# Side-chain swaps in a nanobody against a PadR regulator

The target was a DNA-binding PadR family transcriptional regulator from Deinococcus.

Target sequence: MSLNMLMVLRALHQRLDDPYYGLELQRALGISNGALYPILDKLERAGYVMSHTEDIDESAEGRRRRRYFRLTASGIPFAETQLKAAMQTLGQGATA

Starting nanobody, numbered sequentially along the chain: QGQLVESGGGLVQPGGSLRLSCADAGDISKYPWVAWYRQAPGKERELVARITRSDFIYYADFVKGRFTISRDNAKSTLYLQMNSLKPEDTAMYYCARRNDYSWSPSRDIYWGQGTRVTVSA

Co-folded model of the target and the binder:
């Protein structure tokens, strides 16, 4: 599990009620699109993330359609398992 | 389909405690998450705490260890234990849940009627 994937999982898990757009997630994590989108695609192919593209008229709105992301039913417990395992590894010297 | 009913709000002095309850007529254990939100006058609703089906918990930064969310699946009830209350905690507190994980054009967050918490200096 890469650090970038853990950061993506944590961010998505923090926003179960209000999904991220890709740009928001990039800004929140400070990682490049070249790192972010392959992670999101892997998670989506695995069934842990789902995405939805906005239904807007790009000409009328003056911007590109946004693709937003959230954890799936299986993605939520998957993220929790990975985050707990990472916390145990990182906190080994700090926890009793 | 359950209906969420909050209770336990009231008037309390700074530093005091309250325990909020949210009873669900359905089965609270089946929702992907259940949560407490609050709304102060003139402000937007904001997340206070959330618990997922597998008991992973999130607290908003302003909670700072003062509140504890818990769920009793046998009673189909969500709780919020609030300690060290401050005047800025004054708000209407709402129980909330999502029906499922599916994408829907409609918003699928269901809200209770709310219970008022007043912390007066």
């Amino acid at each position: 599990m890469s650090l970038n994937m853990l950061m993506v999982l944590r961010a998505l898990h923090q926003r179960l009620d209000d999904p991220y757009y890709g740009l928001e997630l990039q800004r929140a994590l400070g990682i490049s699109n070249g790192a972010l989108y392959p992670i999101l695609d892997k998670l989506e192919r695995a069934g842990y993330v789902m995405s939805h593209t906005e239904d807007i008229d790009e000409s009328a709105e003056g911007r590109r359609r946004r693709r937003y992301f959230r954890l799936t039913a299986s993605g939520i417990p998957f993220a929790e398992t990975q985050l707990k395992a990472a916390m145990q590894t990182l906190g080994q010297g700090a926890t009793a | 389909q359950g209906q969420l009913v909050e209770s336990g709000g009231g008037l309390v002095q700074p530093g005091g405690s309250l325990r909020l309850s949210c009873a669900d007529a359905g089965d609270i254990s089946k929702y992907p998450w259940v949560a407490w939100y609050r709304q102060a006058p003139g402000k937007e609703r904001e997340l206070v705490a959330r618990i997922t089906r597998s008991d992973f918990i999130y607290y908003a930064d302003f909670v700072k260890g003062r509140f504890t969310i818990s769920r009793d699946n046998a009673k189909s009830t969500l709780y919020l234990q609030m300690n060290s209350l401050k005047p800025e905690d004054t708000a209407m507190y709402y129980c909330a849940r999502r029906n499922d994980y599916s994408w829907s054009p409609s918003r699928d967050i269901y809200w209770g009627q709310g219970t008022r918490v007043t912390v007066s200096a």

All structures and changes in binding were predicted by computer, not measured in the laboratory.

## Step 1: Phe56 to Ile

The Phe56 to Ile variant was predicted to associate with the target less readily than the parent sequence, meaning the best design so far. In the binder's CDR2 loop, Phe56 had rested against target His13, Glu80, Leu83 and Lys84. With isoleucine, the binder could not be placed reliably, perhaps because a short, branched chain covered this largely helical surface less well than a flat ring. The swap was dropped.

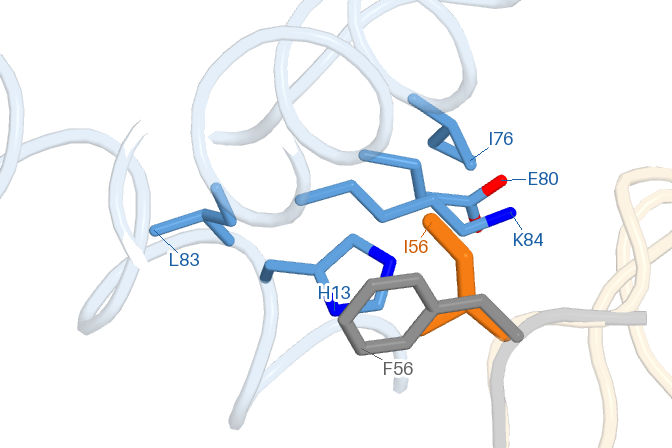
Phe56 to Ile, overlaid on the parent pose, with the old side chain gray, the new one orange, and target His13, Glu80, Leu83 and Lys84 blue. The close-ups each come from a single predicted structure, whose polar contacts are dashed; only those that persist from model to model count as bonds in the text.

## Step 2: Arg50 to Trp, Ser54 to Arg, Phe56 to Pro, Trp103 to Tyr

Given these swaps, the binder was expected to bind far worse. In CDR2, Arg50 had hydrogen-bonded to the backbone of target His13 and touched Leu16, while the binder's Ser54 had bonded to target Glu80. In CDR3, Trp103 had covered target Pro19 and the strand residues Met50, His52, Tyr68, Phe69 and Arg70. With Phe56 also replaced and no dependable pose, the cause could not be isolated. The parent sequence stayed.

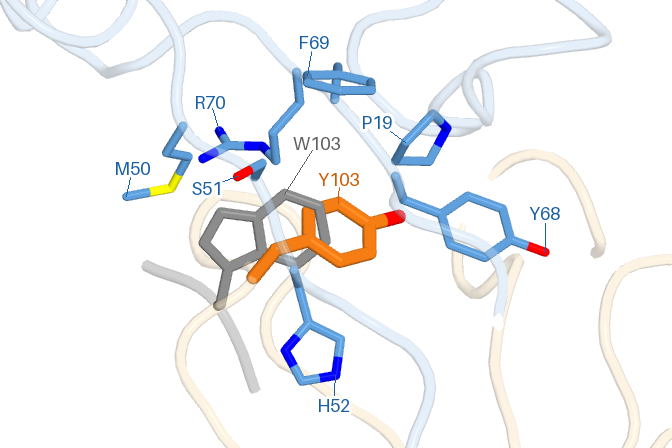
Trp103 to Tyr beside target Pro19, Met50, His52, Tyr68 and Arg70.

## Step 3: Trp33 to His, Arg50 to Tyr, Phe56 to Tyr, Trp103 to Asn

This variant was predicted to bind the target far worse and was discarded. Trp33, in CDR1, had lain against the target loop residues Leu16 and Asp17. Shrinking both tryptophans removed nonpolar surface, and replacing Arg50 removed its hydrogen-bonding guanidinium group. An aromatic ring remained at position 56, but the binder's placement was still uncertain.

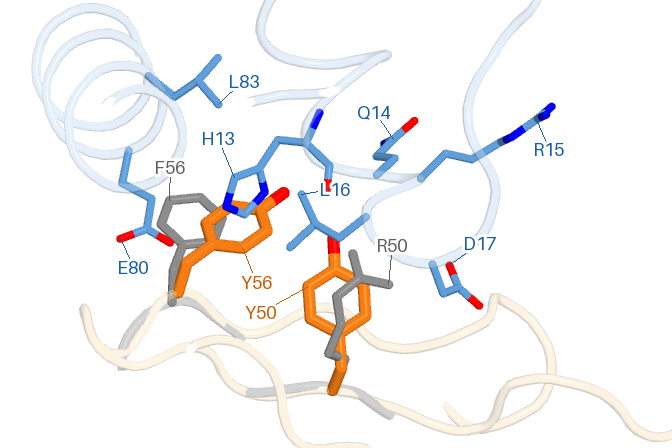
Phe56 to Tyr and Arg50 to Tyr, overlaid on the parent pose near target His13, Leu16 and Glu80.

## Step 4: Phe56 to Asn

Carrying Phe56 to Asn, the binder was computed to bind worse than the parent sequence. No trustworthy pose emerged, but a small polar amide probably could not reproduce the ring's packing around target His13 and Glu80. Neither an aliphatic nor a polar replacement had matched phenylalanine, which was retained.

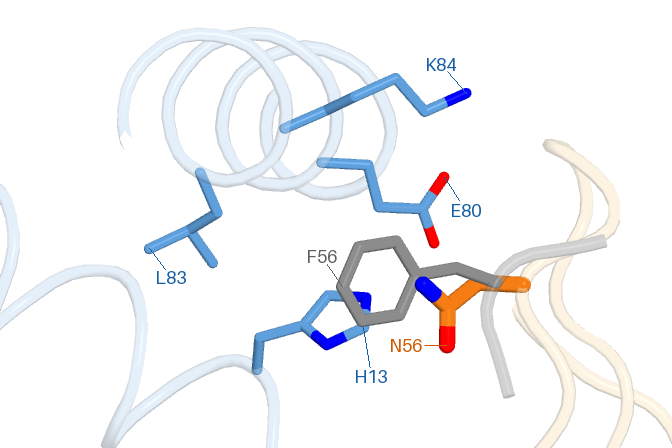
Phe56 to Asn beside target His13, Glu80, Leu83 and Lys84.

## Step 5: Arg50 to Leu, Ser54 to Asp, Phe56 to Leu, Ile109 to Val

In models of the complex, this variant bound far less favorably than the parent sequence and was set aside. Leucine's side chain could not donate Arg50's hydrogen bond, and aspartate at binder position 54 may have repelled target Glu80. Ile109, in CDR3, had only grazed target Asp17, so the CDR2 swaps seemed the likelier cause, although the new pose was unresolved.

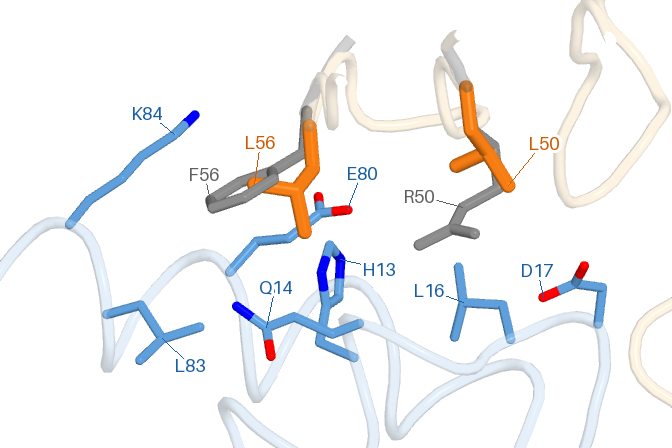
Phe56 to Leu and Arg50 to Leu, overlaid on the parent pose near target His13, Leu16 and Glu80.

## Step 6: Trp103 to Ile

The Trp103 to Ile variant was predicted to associate about as readily as the parent sequence. Tryptophan had spread from CDR3 across the target's strands, whereas isoleucine reached only target Met50. The contacts did not explain why losing so much packing cost so little. With no gain, Trp103 stayed.

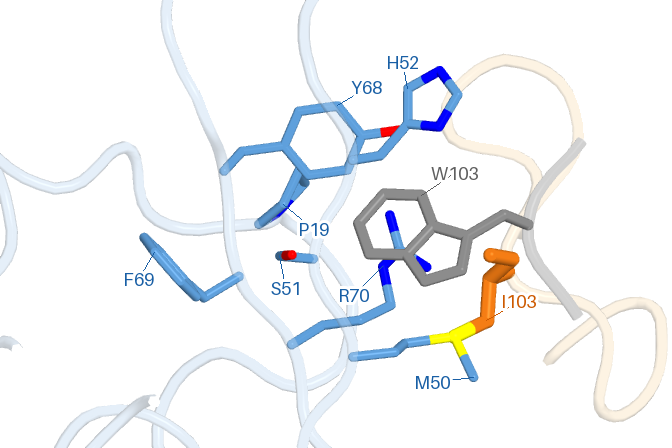
Trp103 to Ile beside target Pro19, Met50, His52, Tyr68 and Arg70.

## Step 7: Tyr101 to Leu

Given Tyr101 to Leu, the binder was expected to bind the target better. This CDR3 tyrosine had leaned on target Ala73. Leucine kept that contact and added a backbone hydrogen bond to target Arg70. Since its side chain could form no such bond, the smaller residue may have helped by letting the loop settle against the target's strand. This variant became the parent sequence.

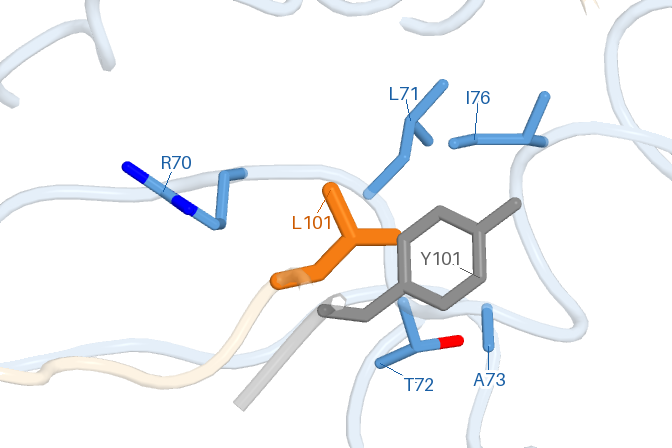
Tyr101 to Leu beside target Arg70, Thr72, Ala73 and Ile76.

## Step 8: Pro32 to Leu, Ser104 to Asp, Ser106 to Asn, Ile109 to Leu

This variant was predicted to bind the target far better. In CDR1, Pro32 had merely brushed target Ile76; Leu32 instead sat against target Ala73, and the binder's Trp33 gained contact with Ile76. In CDR3, positions 104 and 106 had no lasting target contact before or after, and Leu109 lay against target Asp17, as isoleucine had in the parent sequence.

Target Asp17 also lost a hydrogen bond to the binder's framework Tyr37 and gained a salt bridge to CDR3 Arg98. Better nonpolar packing and charge pairing plausibly contributed, but no single swap could be credited. All four were carried forward with Leu101.

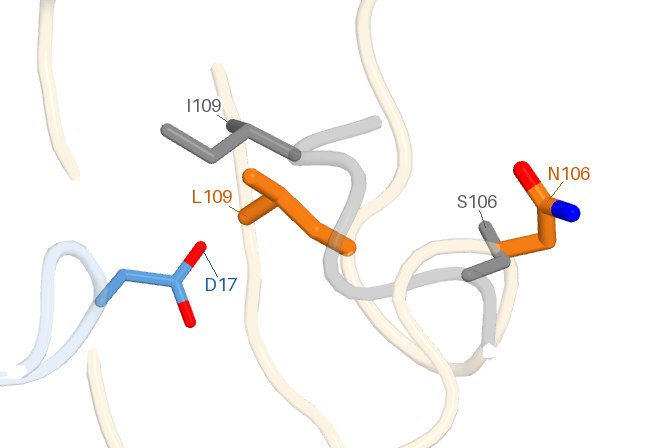
Ile109 to Leu and Ser106 to Asn, shown with target Asp17.

## Step 9: Trp33 to Leu, Phe56 to His, Ile57 to Tyr, Ser102 to Tyr

Carrying these swaps, the binder was computed to bind far worse than the new parent sequence, which was kept. Trp33 had spanned target Leu16, Asp17 and Ile76, and binder Phe56 had met target His13 and Glu80. CDR3 Ser102 had made a backbone hydrogen bond to target Arg70, while CDR2 Ile57 had no stable partner. Reduced aromatic packing was a possible cause, but the pose was too uncertain to tell.

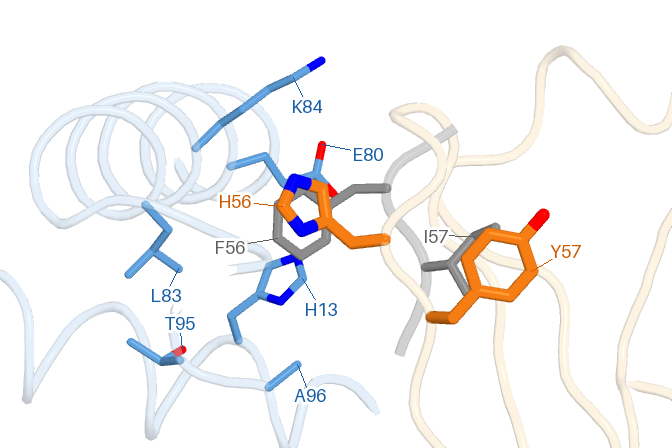
Phe56 to His and Ile57 to Tyr, shown with target His13, Glu80, Leu83 and Lys84.

## Step 10: Arg50 to Thr, Phe56 to Ser, Ile57 to Asn, Leu101 to Ile

In the modelled complex, this variant bound far less favorably than the parent sequence and was dropped. No reliable arrangement was found. Threonine and serine were probably too short to engage target His13 as Arg50 and Phe56 had. Isoleucine also brought branching close to the backbone at binder position 101, where leucine by now rested on target Thr72.

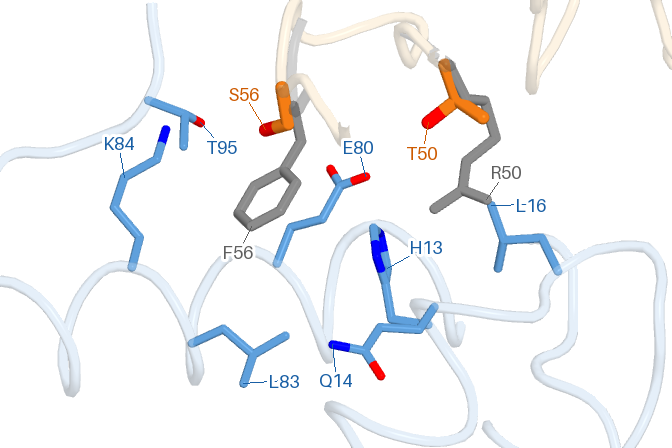
Phe56 to Ser and Arg50 to Thr, overlaid on the parent pose near target His13, Leu16 and Glu80.

## Step 11: Phe56 to Thr, Ile57 to Phe, Tyr58 to Leu, Leu109 to Arg

This variant was predicted to associate less readily than the parent sequence. Thr56 still touched target His13 and Glu80 and added a hydrogen bond to the latter, while binder Arg109 kept its packing and gained a salt bridge with target Asp17. However, CDR2 Tyr58 had lain against target Gln14, which leucine scarcely reached, and binder position 57 still lacked a steady partner. Losing the rings at 56 and 58 may have outweighed the new polar bonds. No swap was kept.

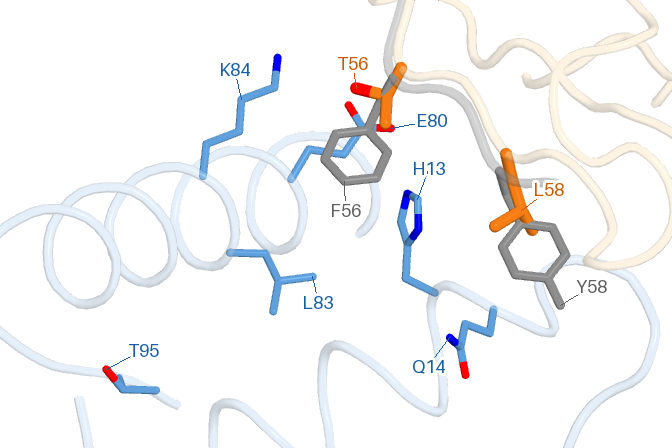
Phe56 to Thr and Tyr58 to Leu beside target His13, Gln14 and Glu80.

## Step 12: Thr52 to Val, Asp55 to Glu, Arg98 to Tyr, Leu109 to Ala

Given these swaps, the binder was expected to bind far worse, so the parent sequence stood. CDR2 Thr52 had hydrogen-bonded to target Glu80, and valine offered a similar shape without the hydroxyl. Replacing Arg98 removed the charge paired with target Asp17, and alanine shortened the binder's Leu109, which had also touched it. CDR2 Asp55 had made no persistent contact. Weaker pairing with both target carboxylates was a reasonable inference, though no clear pose supported it.

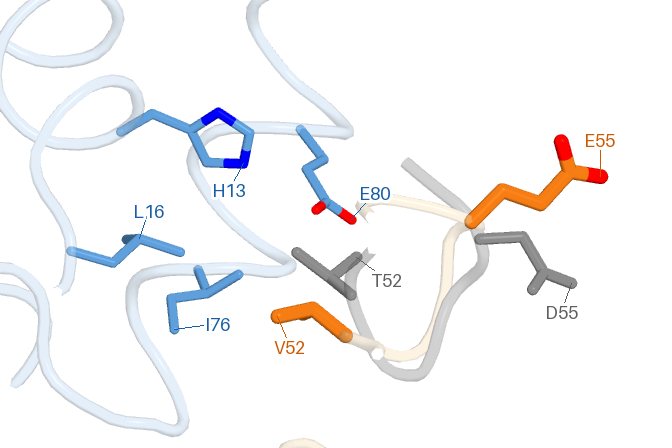
Thr52 to Val and Asp55 to Glu, shown with target His13, Leu16, Ile76 and Glu80.

## Step 13: Arg50 to Glu, Leu101 to Ile, Ser102 to Phe, Leu109 to Thr

This variant was predicted to bind the target far worse and was discarded. Glutamate could not donate Arg50's hydrogen bond to the target His13 backbone, and its negative charge may have suited a site containing Asp17 and Glu80 poorly. The CDR3 swaps also altered the partners of target Thr72, Arg70 and Asp17. The new contacts could not be established.

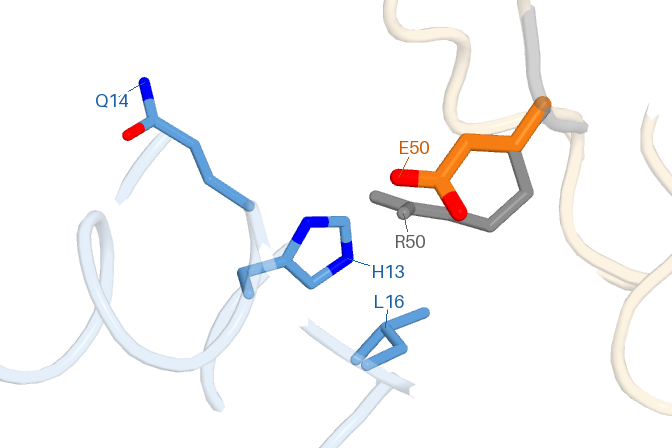
Arg50 to Glu, overlaid on the parent pose near target His13, Gln14 and Leu16.

## Step 14: Val34 to Met

Carrying Val34 to Met, the binder was computed to bind worse than the parent sequence. Neither residue at this CDR1 position touched the target consistently, so contacts did not explain the result. The longer methionine may have disturbed the nanobody's own packing beside Trp33. Valine was retained.

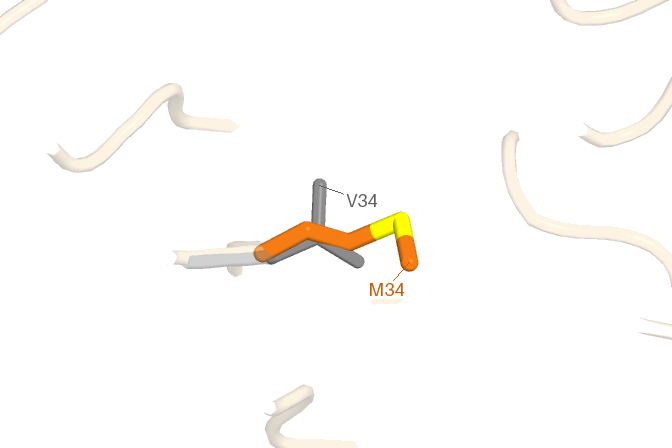
Val34 to Met, with no target residue near enough to be drawn.

## Step 15: Arg50 to Asn, Asp55 to Met, Phe56 to Asn, Leu109 to Asn

In models of the complex, this variant bound far less favorably than the parent sequence and was set aside. Small amides replaced side chains that had engaged target His13, Leu16, Glu80 and Asp17. They probably lacked arginine's reach and the nonpolar surface of phenylalanine and leucine, although the binder's position was left undefined.

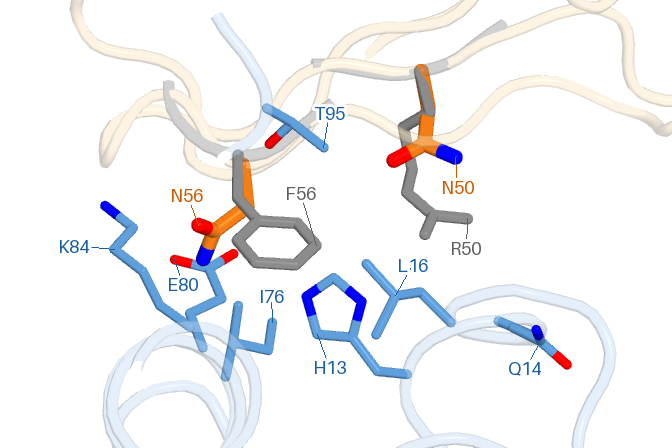
Phe56 to Asn and Arg50 to Asn, overlaid on the parent pose near target His13, Leu16 and Glu80.

## Step 16: Arg50 to Gln, Ser54 to Tyr, Ile57 to Met, Leu101 to His

This variant was predicted to associate far less readily than the parent sequence, which stayed. Glutamine lacked the length and charge of Arg50, tyrosine may have been too long to reproduce Ser54's bond to target Glu80, and histidine put a polar ring where leucine had met target Thr72. No credible pose was available to check these ideas.

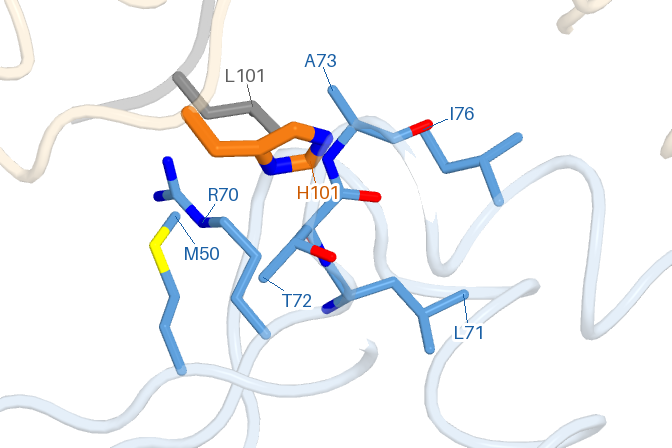
Leu101 to His beside target Arg70, Thr72, Ala73 and Ile76.

## Step 17: Trp33 to Gln, Thr52 to Ile, Ser54 to Arg, Phe56 to Ser

Given these swaps, the binder was expected to bind far worse, and none was adopted. It lost the hydroxyls that had bonded to target Glu80 and the rings that had covered target Leu16 and His13. Arg54 could in principle have paired with Glu80, but any such benefit appeared insufficient, and the complex had no well-defined geometry.

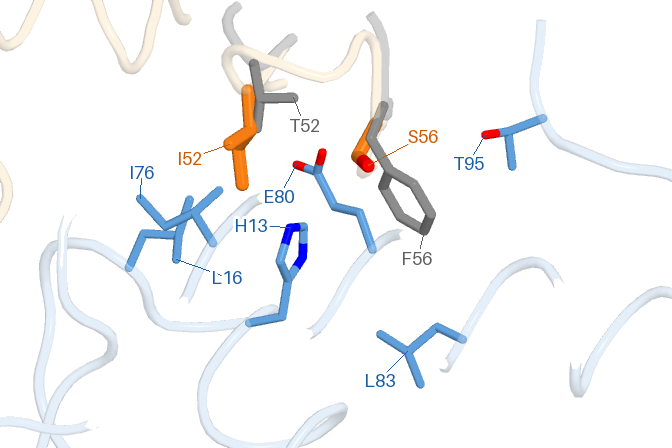
Thr52 to Ile and Phe56 to Ser, overlaid on the parent pose near target His13, Ile76 and Glu80.

## Step 18: Ser54 to Leu, Ile57 to Thr, Tyr58 to Met, Ser102 to Asp

This variant was predicted to bind the target far worse and was dropped. Leu54 exchanged serine's hydrogen bond to target Glu80 for packing against Pro77 and Glu80. The binder's Met58 only skimmed target Gln14, and its unchanged Leu109 lost contact with target Asp17. Binder Asp102 preserved the backbone bond to target Arg70, and position 57 remained unengaged. Setting a nonpolar group against a carboxylate may have compounded the lost packing.

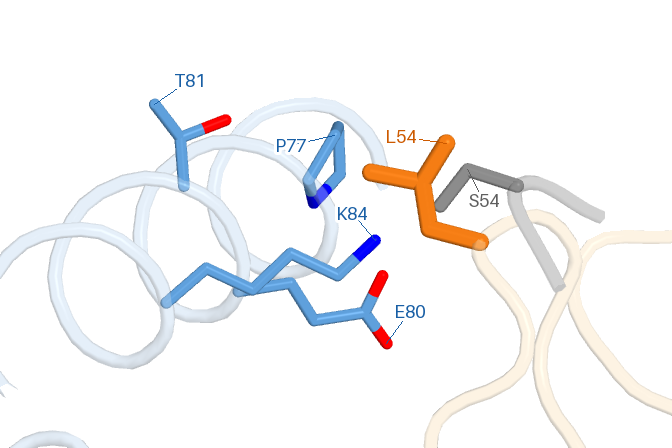
Ser54 to Leu beside target Pro77, Glu80, Thr81 and Lys84.

## The final design and what the target favored

The best design came from step 8 and carried Pro32 to Leu, Tyr101 to Leu, Ser104 to Asp, Ser106 to Asn and Ile109 to Leu. It was predicted to bind far better than the starting nanobody, with moderate confidence in the modelled interface.

Final sequence: QGQLVESGGGLVQPGGSLRLSCADAGDISKYLWVAWYRQAPGKERELVARITRSDFIYYADFVKGRFTISRDNAKSTLYLQMNSLKPEDTAMYYCARRNDLSWDPNRDLYWGQGTRVTVSA

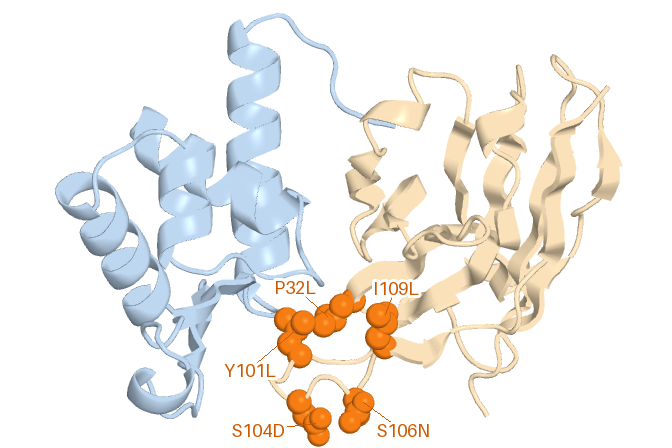
The whole final complex, with the target pale blue, the binder pale orange and the side chains that differ from the start as orange spheres.

The predictions favored a CDR2 that combined hydrogen-bond donors with aromatic rings: Arg50 reaching the target His13 backbone, small hydroxyl side chains at 52 and 54 facing target Glu80, Phe56 covering target His13 and Glu80, and Tyr58 against target Gln14. Of these, only Phe56 was tested alone. Every variant that replaced Arg50, Thr52 or Ser54 fared far worse, but always alongside other swaps.

In the other loops, the predictions favored Trp33 across target Leu16, Asp17 and Ile76, leucines at binder positions 32 and 101 by target Ala73 and Thr72, and a CDR3 that formed a backbone bond to target Arg70 while presenting a positive Arg98 and a nonpolar Leu109 to target Asp17. Only Leu101 was isolated as a gain, and Trp103, despite its broad footprint, tolerated isoleucine. The predictions argued against smaller side chains at 56, against methionine at 34 and, less directly, against removing the donors and positive charge that met the target's backbone and acidic residues.